Shaping a minibinder against S-adenosylmethionine decarboxylase

The starting design is a helical minibinder of 68 residues, set against S-adenosylmethionine decarboxylase from Myxococcota. Every structure and binding outcome here comes from prediction, with nothing measured.

Target sequence: MAHGRHIKVLGRGSAALMGNAANVEAMLRSLIDILGMRILDKPHMYEVETEIAKLGVEPFEDEGGVTGVCVLSTSHCSIHTWPLRPFFVMDVYSCRDFDGVEVERHLRAALGAYDLQVTDVSAALEYKFESTPPRPELHA

Starting design: MRALLRSLLREAKRAARSGFDREEAEELIELVEEFLEEPPDGSDDEVIRADQLIYLLERYIARAARAQ

Co-folded model of the target and the binder:
Amino acid sequence: MAHGRHIKVLGRGSAALMGNAANVEAMLRSLIDILGMRILDKPHMYEVETEIAKLGVEPFEDEGGVTGVCVLSTSHCSIHTWPLRPFFVMDVYSCRDFDGVEVERHLRAALGAYDLQVTDVSAALEYKFESTPPRPELHA
Amino acid sequence: MRALLRSLLREAKRAARSGFDREEAEELIELVEEFLEEPPDGSDDEVIRADQLIYLLERYIARAARAQ
């Protein structure tokens, strides 16, 4: 049986909003509430510092940003921001269906997101075993 | 945006006087001062740039505060 939803969101946003870990955490928490998901632990948040003197010296250096991961009941979401592009990538997986338009609306409000690209990558749980393992017998 | 940049710049300069990460602070201060010297043009690029400078100033100020 297949159900659930998995989307990836790419976009731009406000550098000051995407670069503030407390703001990104607040966004993740409110999104979780909006989508009706259950959080299992506080979001794990990292701030990667920018080294201005190294900007533009290499094709890629750690240019700074926020990384956040939420562990949810049989679900997860994550985000990575690059305020100096500006750019972000977000991943939202749920074992239950949800509305991707709500995710977009929330990102626009919380991060000043724009130029959004949403890709539905739902597995939809379509894979099947060649056989279903039998349920263990219980003996009283 | 420019008023916020000027306020953050003053705060960053204060933190820089304590010696915290002086080379980084000097680069950042120069970038912000160069931006503020140009007349506003209202373009989307200007808004994006101002927002990025706000981000950088806020990160420096926060780092300096944690170093206390």

The binder rests mainly on its third helix. Binder D51 hydrogen-bonds to target S14 and the backbone of A15 and A16. Binder I48, Q52, Y55 and L56 lie against the target loop spanning P83 to P86, while R59, R63 and R66 face an acidic patch formed by target E47 and E49. From the second helix, E24 and L28 meet target I52. Mutations always refer to the binder and are made on the running best, initially this design.

1. I48L with R63H scores far below the starting design. Leucine still touches target P86, and histidine stays against target E49, adding a hydrogen bond. Elsewhere, binder E24 loses its hydrogen bond to target I52, and binder Y55 and L56 lose their hold on target T50, suggesting a shift in how the binder sits.

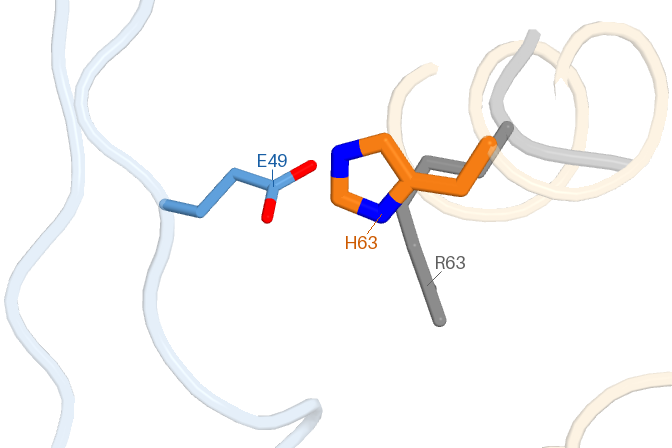
R63H beside target E49, with the old side chain gray, the new one orange and the target blue. Here and below, any dashes link polar atoms that lie close in one sampled model; a bond that most other predictions lack is treated as absent in the text.

2. A15L with E58Q scores about level with the running best and is not kept. Binder position 15, in the first helix, has no lasting target contact with either side chain. Position 58 only grazes target A16, whether charged or neutral.

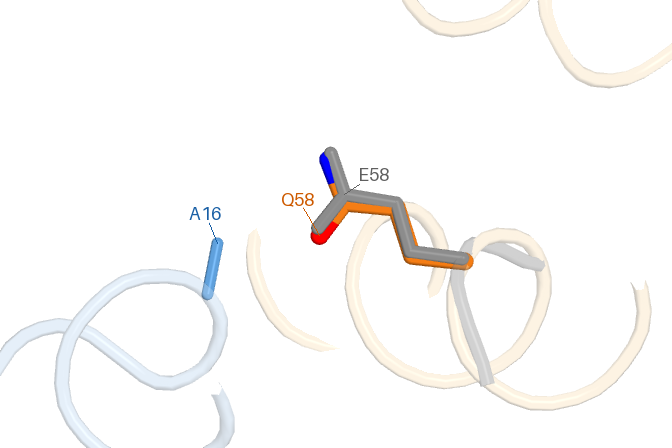
E58Q beside target A16.

3. E24W with Q52W is a much poorer predicted binder. Position 24 moves from target E51 and I52 to A53, while W52 keeps target L84 but gives up A15 and P83. Despite new contacts elsewhere, binder I48 leaves target P86 and binder L56 leaves target T50. The bulky rings may prevent close seating.

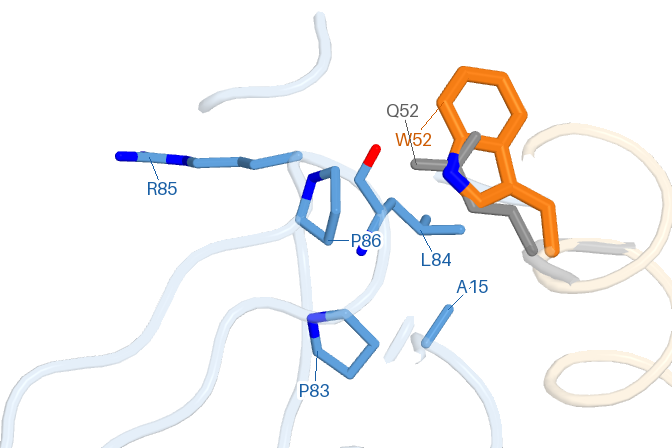
Q52W with target A15 and P83 through P86.

4. E24F with L56I scores below the running best. Phenylalanine still lies against target E51 and I52, but its ring cannot replace the hydrogen bond to the I52 backbone. Isoleucine, which branches closer to the main chain than leucine, keeps target L84 but no longer reaches T50 or I52. Either loss could matter.

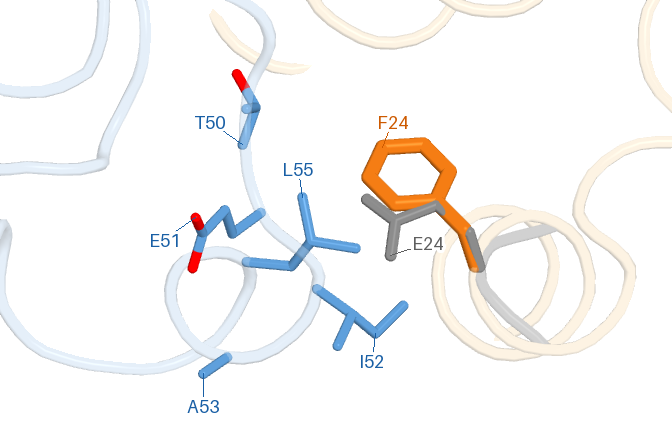
E24F with target T50, E51, I52, A53 and L55.

5. R63D with R66H makes a poorer predicted binder. Aspartate puts a negative charge beside target E49, where arginine previously rested, and histidine loses the salt bridge from position 66 to that same glutamate. This patch appears to prefer positive partners.

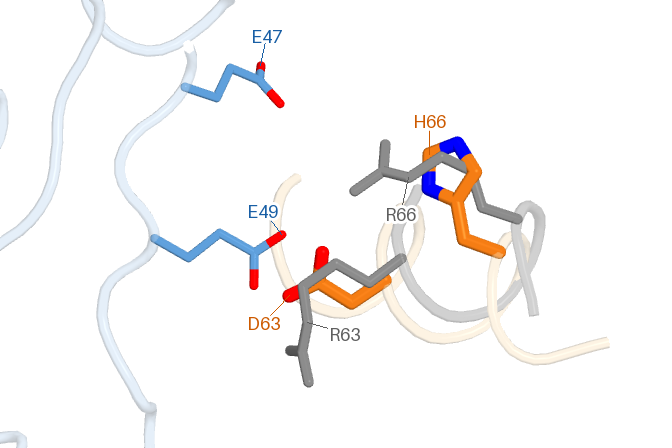
R63D and R66H with target E47 and E49.

6. E24T with D51L scores far below the running best. The candidate cannot be placed reliably, so its new contacts are unknown. Leucine cannot make the hydrogen bonds that aspartate offers target S14, A15 and A16, and threonine may be too short to reach the target I52 backbone.

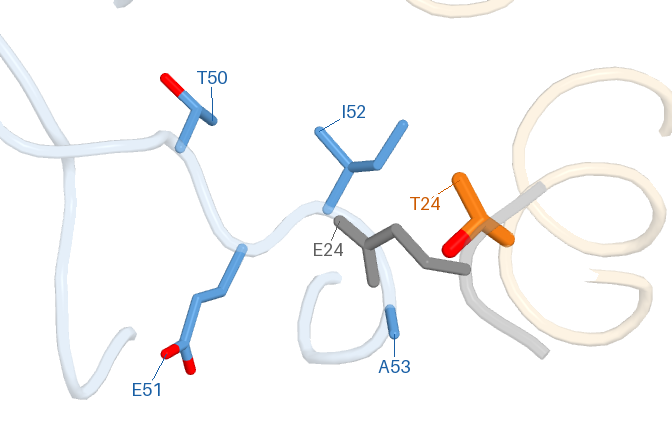
E24T with target T50, E51, I52 and A53.

7. The candidate carrying E24A and L56F is a poorer predicted binder. Alanine gives up target E51 and I52, while phenylalanine keeps the leucine's partners and adds target E51. Binder E27 and L31 also gain target I52, but binder Q52 and Y55 stop packing against target L84, and D51 loses its hydrogen bond to target A16. Packing gained on one side seems to cost fit on the other.

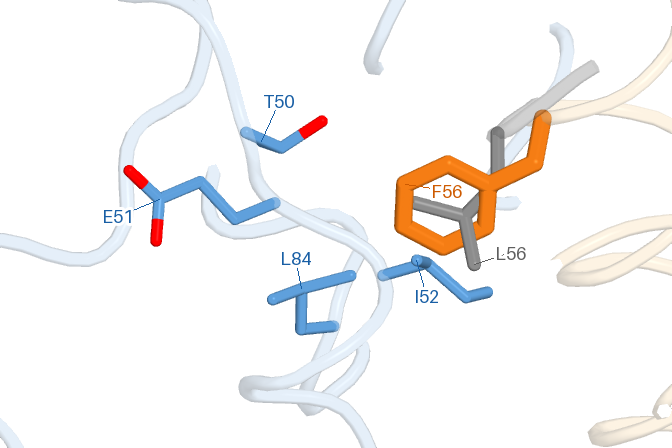
L56F among target T50, E51, I52 and L84.

8. E27M with D51E scores much the same as the running best and is not carried forward. Methionine turns a glancing contact with target I52 into packing against I52 and A53. The longer acid at binder position 51 still touches target S14 but loses aspartate's hydrogen bonds. A gain may be cancelling a loss, though neither mutation is tested alone.

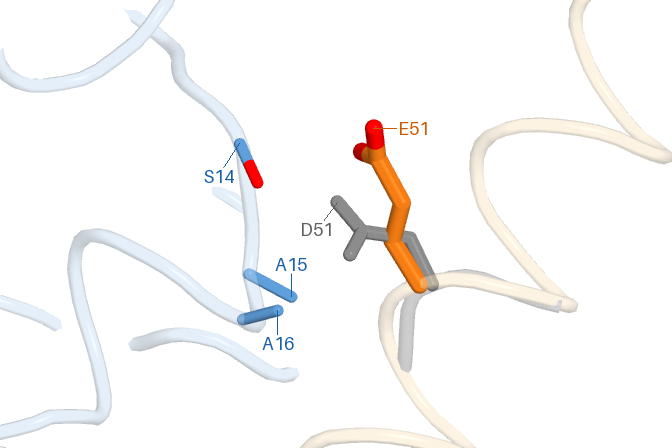
D51E beside target S14, A15 and A16.

9. D51H with L56Q is a far poorer predicted binder, and no dependable bound arrangement emerges. Histidine removes the negative charge beside target S14 to A16, while glutamine puts a polar amide where leucine met target T50, I52 and L84. Both are plausible causes.

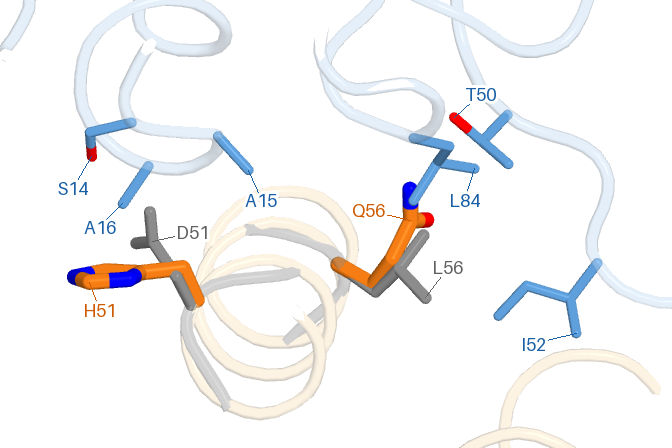
D51H and L56Q laid onto the earlier design's pose, with target S14 to A16, T50, I52 and L84.

10. Y55F with R59A scores far below the running best, again with an uncertain placement. Phenylalanine lacks the hydroxyl that bonds to target T50, and alanine cannot form salt bridges with target E47 and E49. The pair does not reveal which loss matters more.

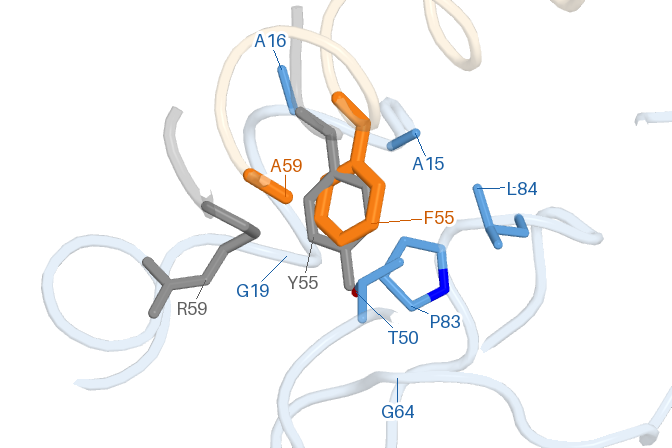
Y55F and R59A with target residues including A15, G19, T50, P83 and L84.

11. Combining E24W and I48L gives a much poorer predicted binder. Tryptophan touches target I52 but loses the backbone hydrogen bond and the contact with E51. Leucine keeps target P86, yet binder Q52, a helical turn away, loses its packing against target A15 and its hydrogen bond to P83. As in the first candidate, the disturbance seems to spread beyond the mutated sites.

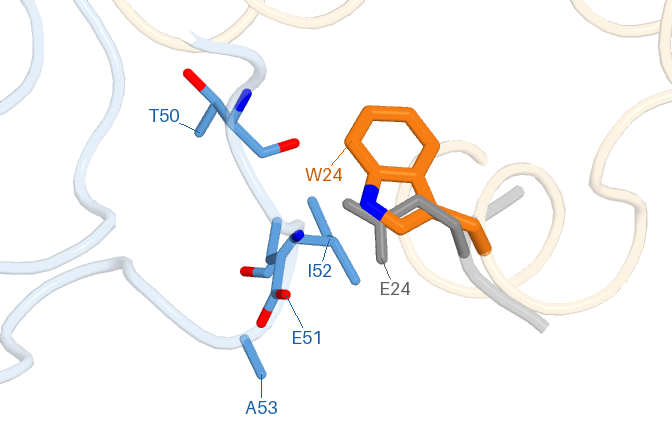
E24W with target T50, E51, I52 and A53.

12. E23P with A62R scores above the starting design and becomes the running best. Position 23 has no lasting target contact before or after. Arginine spans a gap that alanine cannot, forming a salt bridge with target E47 and a hydrogen bond to the G19 backbone. These links probably outweigh what is lost: binder R59's bridge to E47, and the contacts of binder Y55 and L56 with target T50. An indirect contribution from proline remains possible.

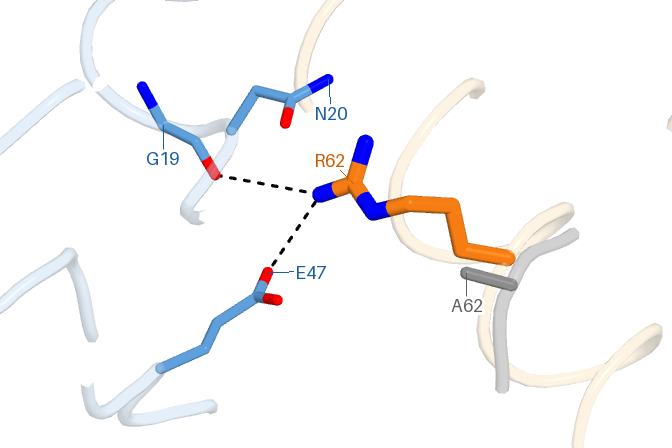
A62R with target G19, N20 and E47.

13. D51Y with Q52T scores far below the new running best, and its position on the target is unresolved. Tyrosine puts a large ring where a small acid bonds to target S14 through A16. Threonine is probably too short to reproduce glutamine's hydrogen bonds to the backbone of target P83 and L84.

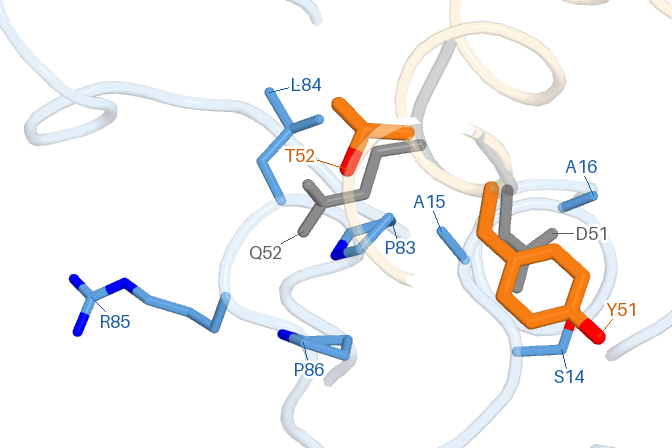
D51Y and Q52T laid onto the earlier design's pose, with target S14 to A16 and P83 to P86.

14. L31V with R62G is a poorer predicted binder than the running best. Neither residue at position 31 engages the target consistently, whereas glycine gives up arginine's links to target G19 and E47. That loss is the likelier explanation, and glycine may also loosen the helix.

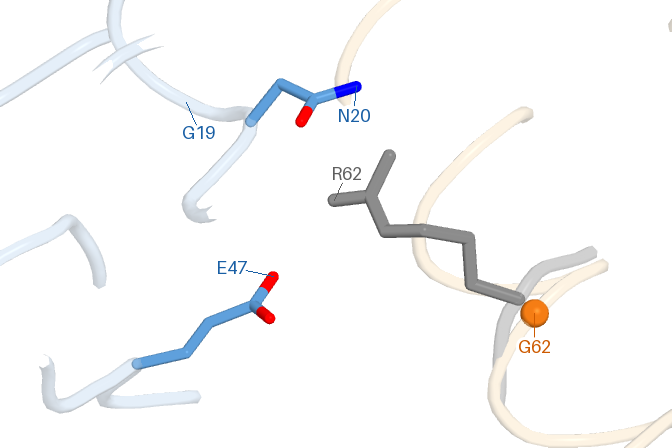
R62G with target G19, N20 and E47.

15. With E58S and R62K, the candidate scores far below the running best. Serine loses a faint contact with target A16. Lysine keeps the salt bridge to target E47 but not the hydrogen bond to G19, suggesting that charge alone does not replace arginine's branched head group. The contacts do not explain why the drop exceeds that of the glycine candidate.

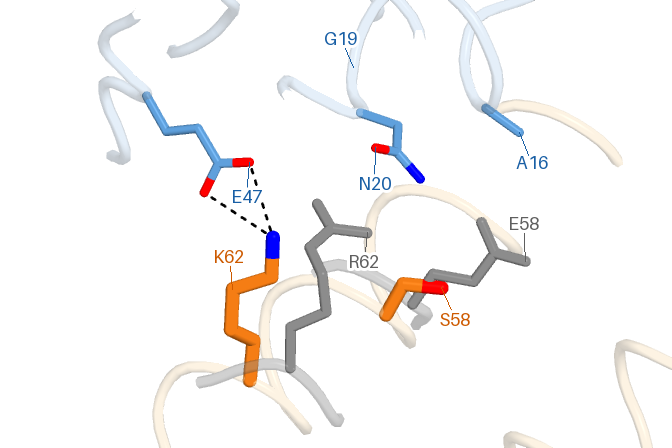
R62K and E58S with target A16, G19, N20 and E47.

16. E27K with E58Q is a better predicted binder and becomes the running best. Lysine lies against target I52, presumably through its hydrocarbon stem, where glutamate had no lasting contact. Binder L56 also regains the packing against I52 seen in the starting design. Position 58 still only grazes target A16. Since the earlier candidate with E58Q scores level, E27K is the likelier contributor, though it is not isolated.

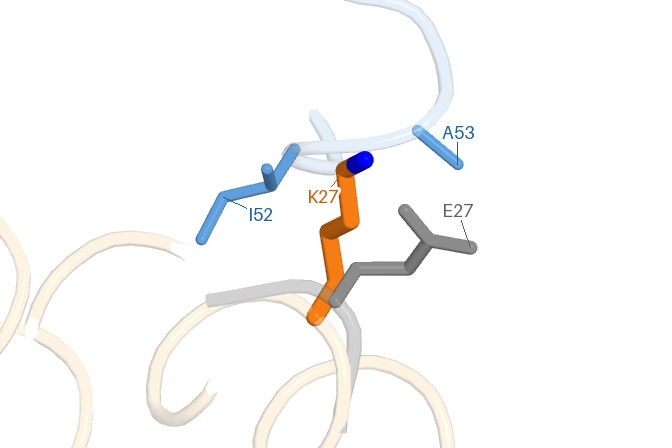
E27K beside target I52 and A53.

The best design overall carries E23P, E27K, E58Q and A62R. It scores above the starting design, and its interface is predicted with confidence.

Final design: MRALLRSLLREAKRAARSGFDRPEAEKLIELVEEFLEEPPDGSDDEVIRADQLIYLLQRYIRRAARAQ

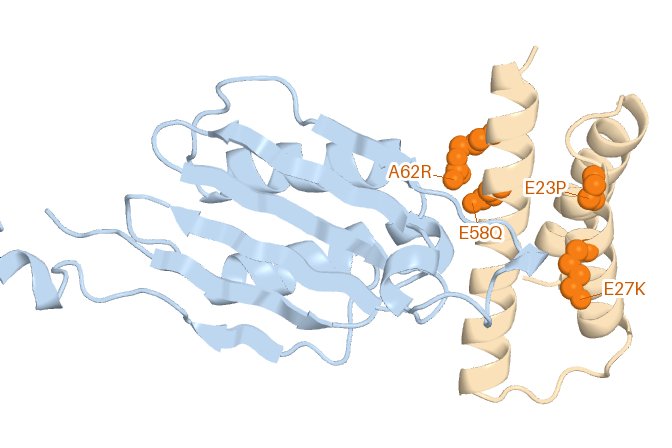
The final complex, with the target pale blue, the binder pale orange and the side chains that differ from the start as orange spheres.

For this target, the predictions favor a helix that combines backbone hydrogen bonds with close packing. At its centre are a small acid, binder D51, for target S14 to A16, and a long amide, binder Q52, for the backbone of target P83 and L84. Around them, binder I48 meets target P86, the aromatic Y55 covers target A15, G19, P83 and L84, and L56 spans target I52 and L84.

Near target E47 and E49, the predictions favor arginines at binder positions 59, 62, 63 and 66, with R62 also reaching the target G19 backbone. Around target I52, they favor binder E24 for its hydrogen bond, with long or hydrophobic side chains such as K27 and L28 alongside.

Because the mutations come in pairs, the cautions are inferences. The predictions disfavor replacing binder E24, removing the acid at 51, reshaping the side chains at 48, 52 or 56, and trading the arginines for shorter or acidic residues.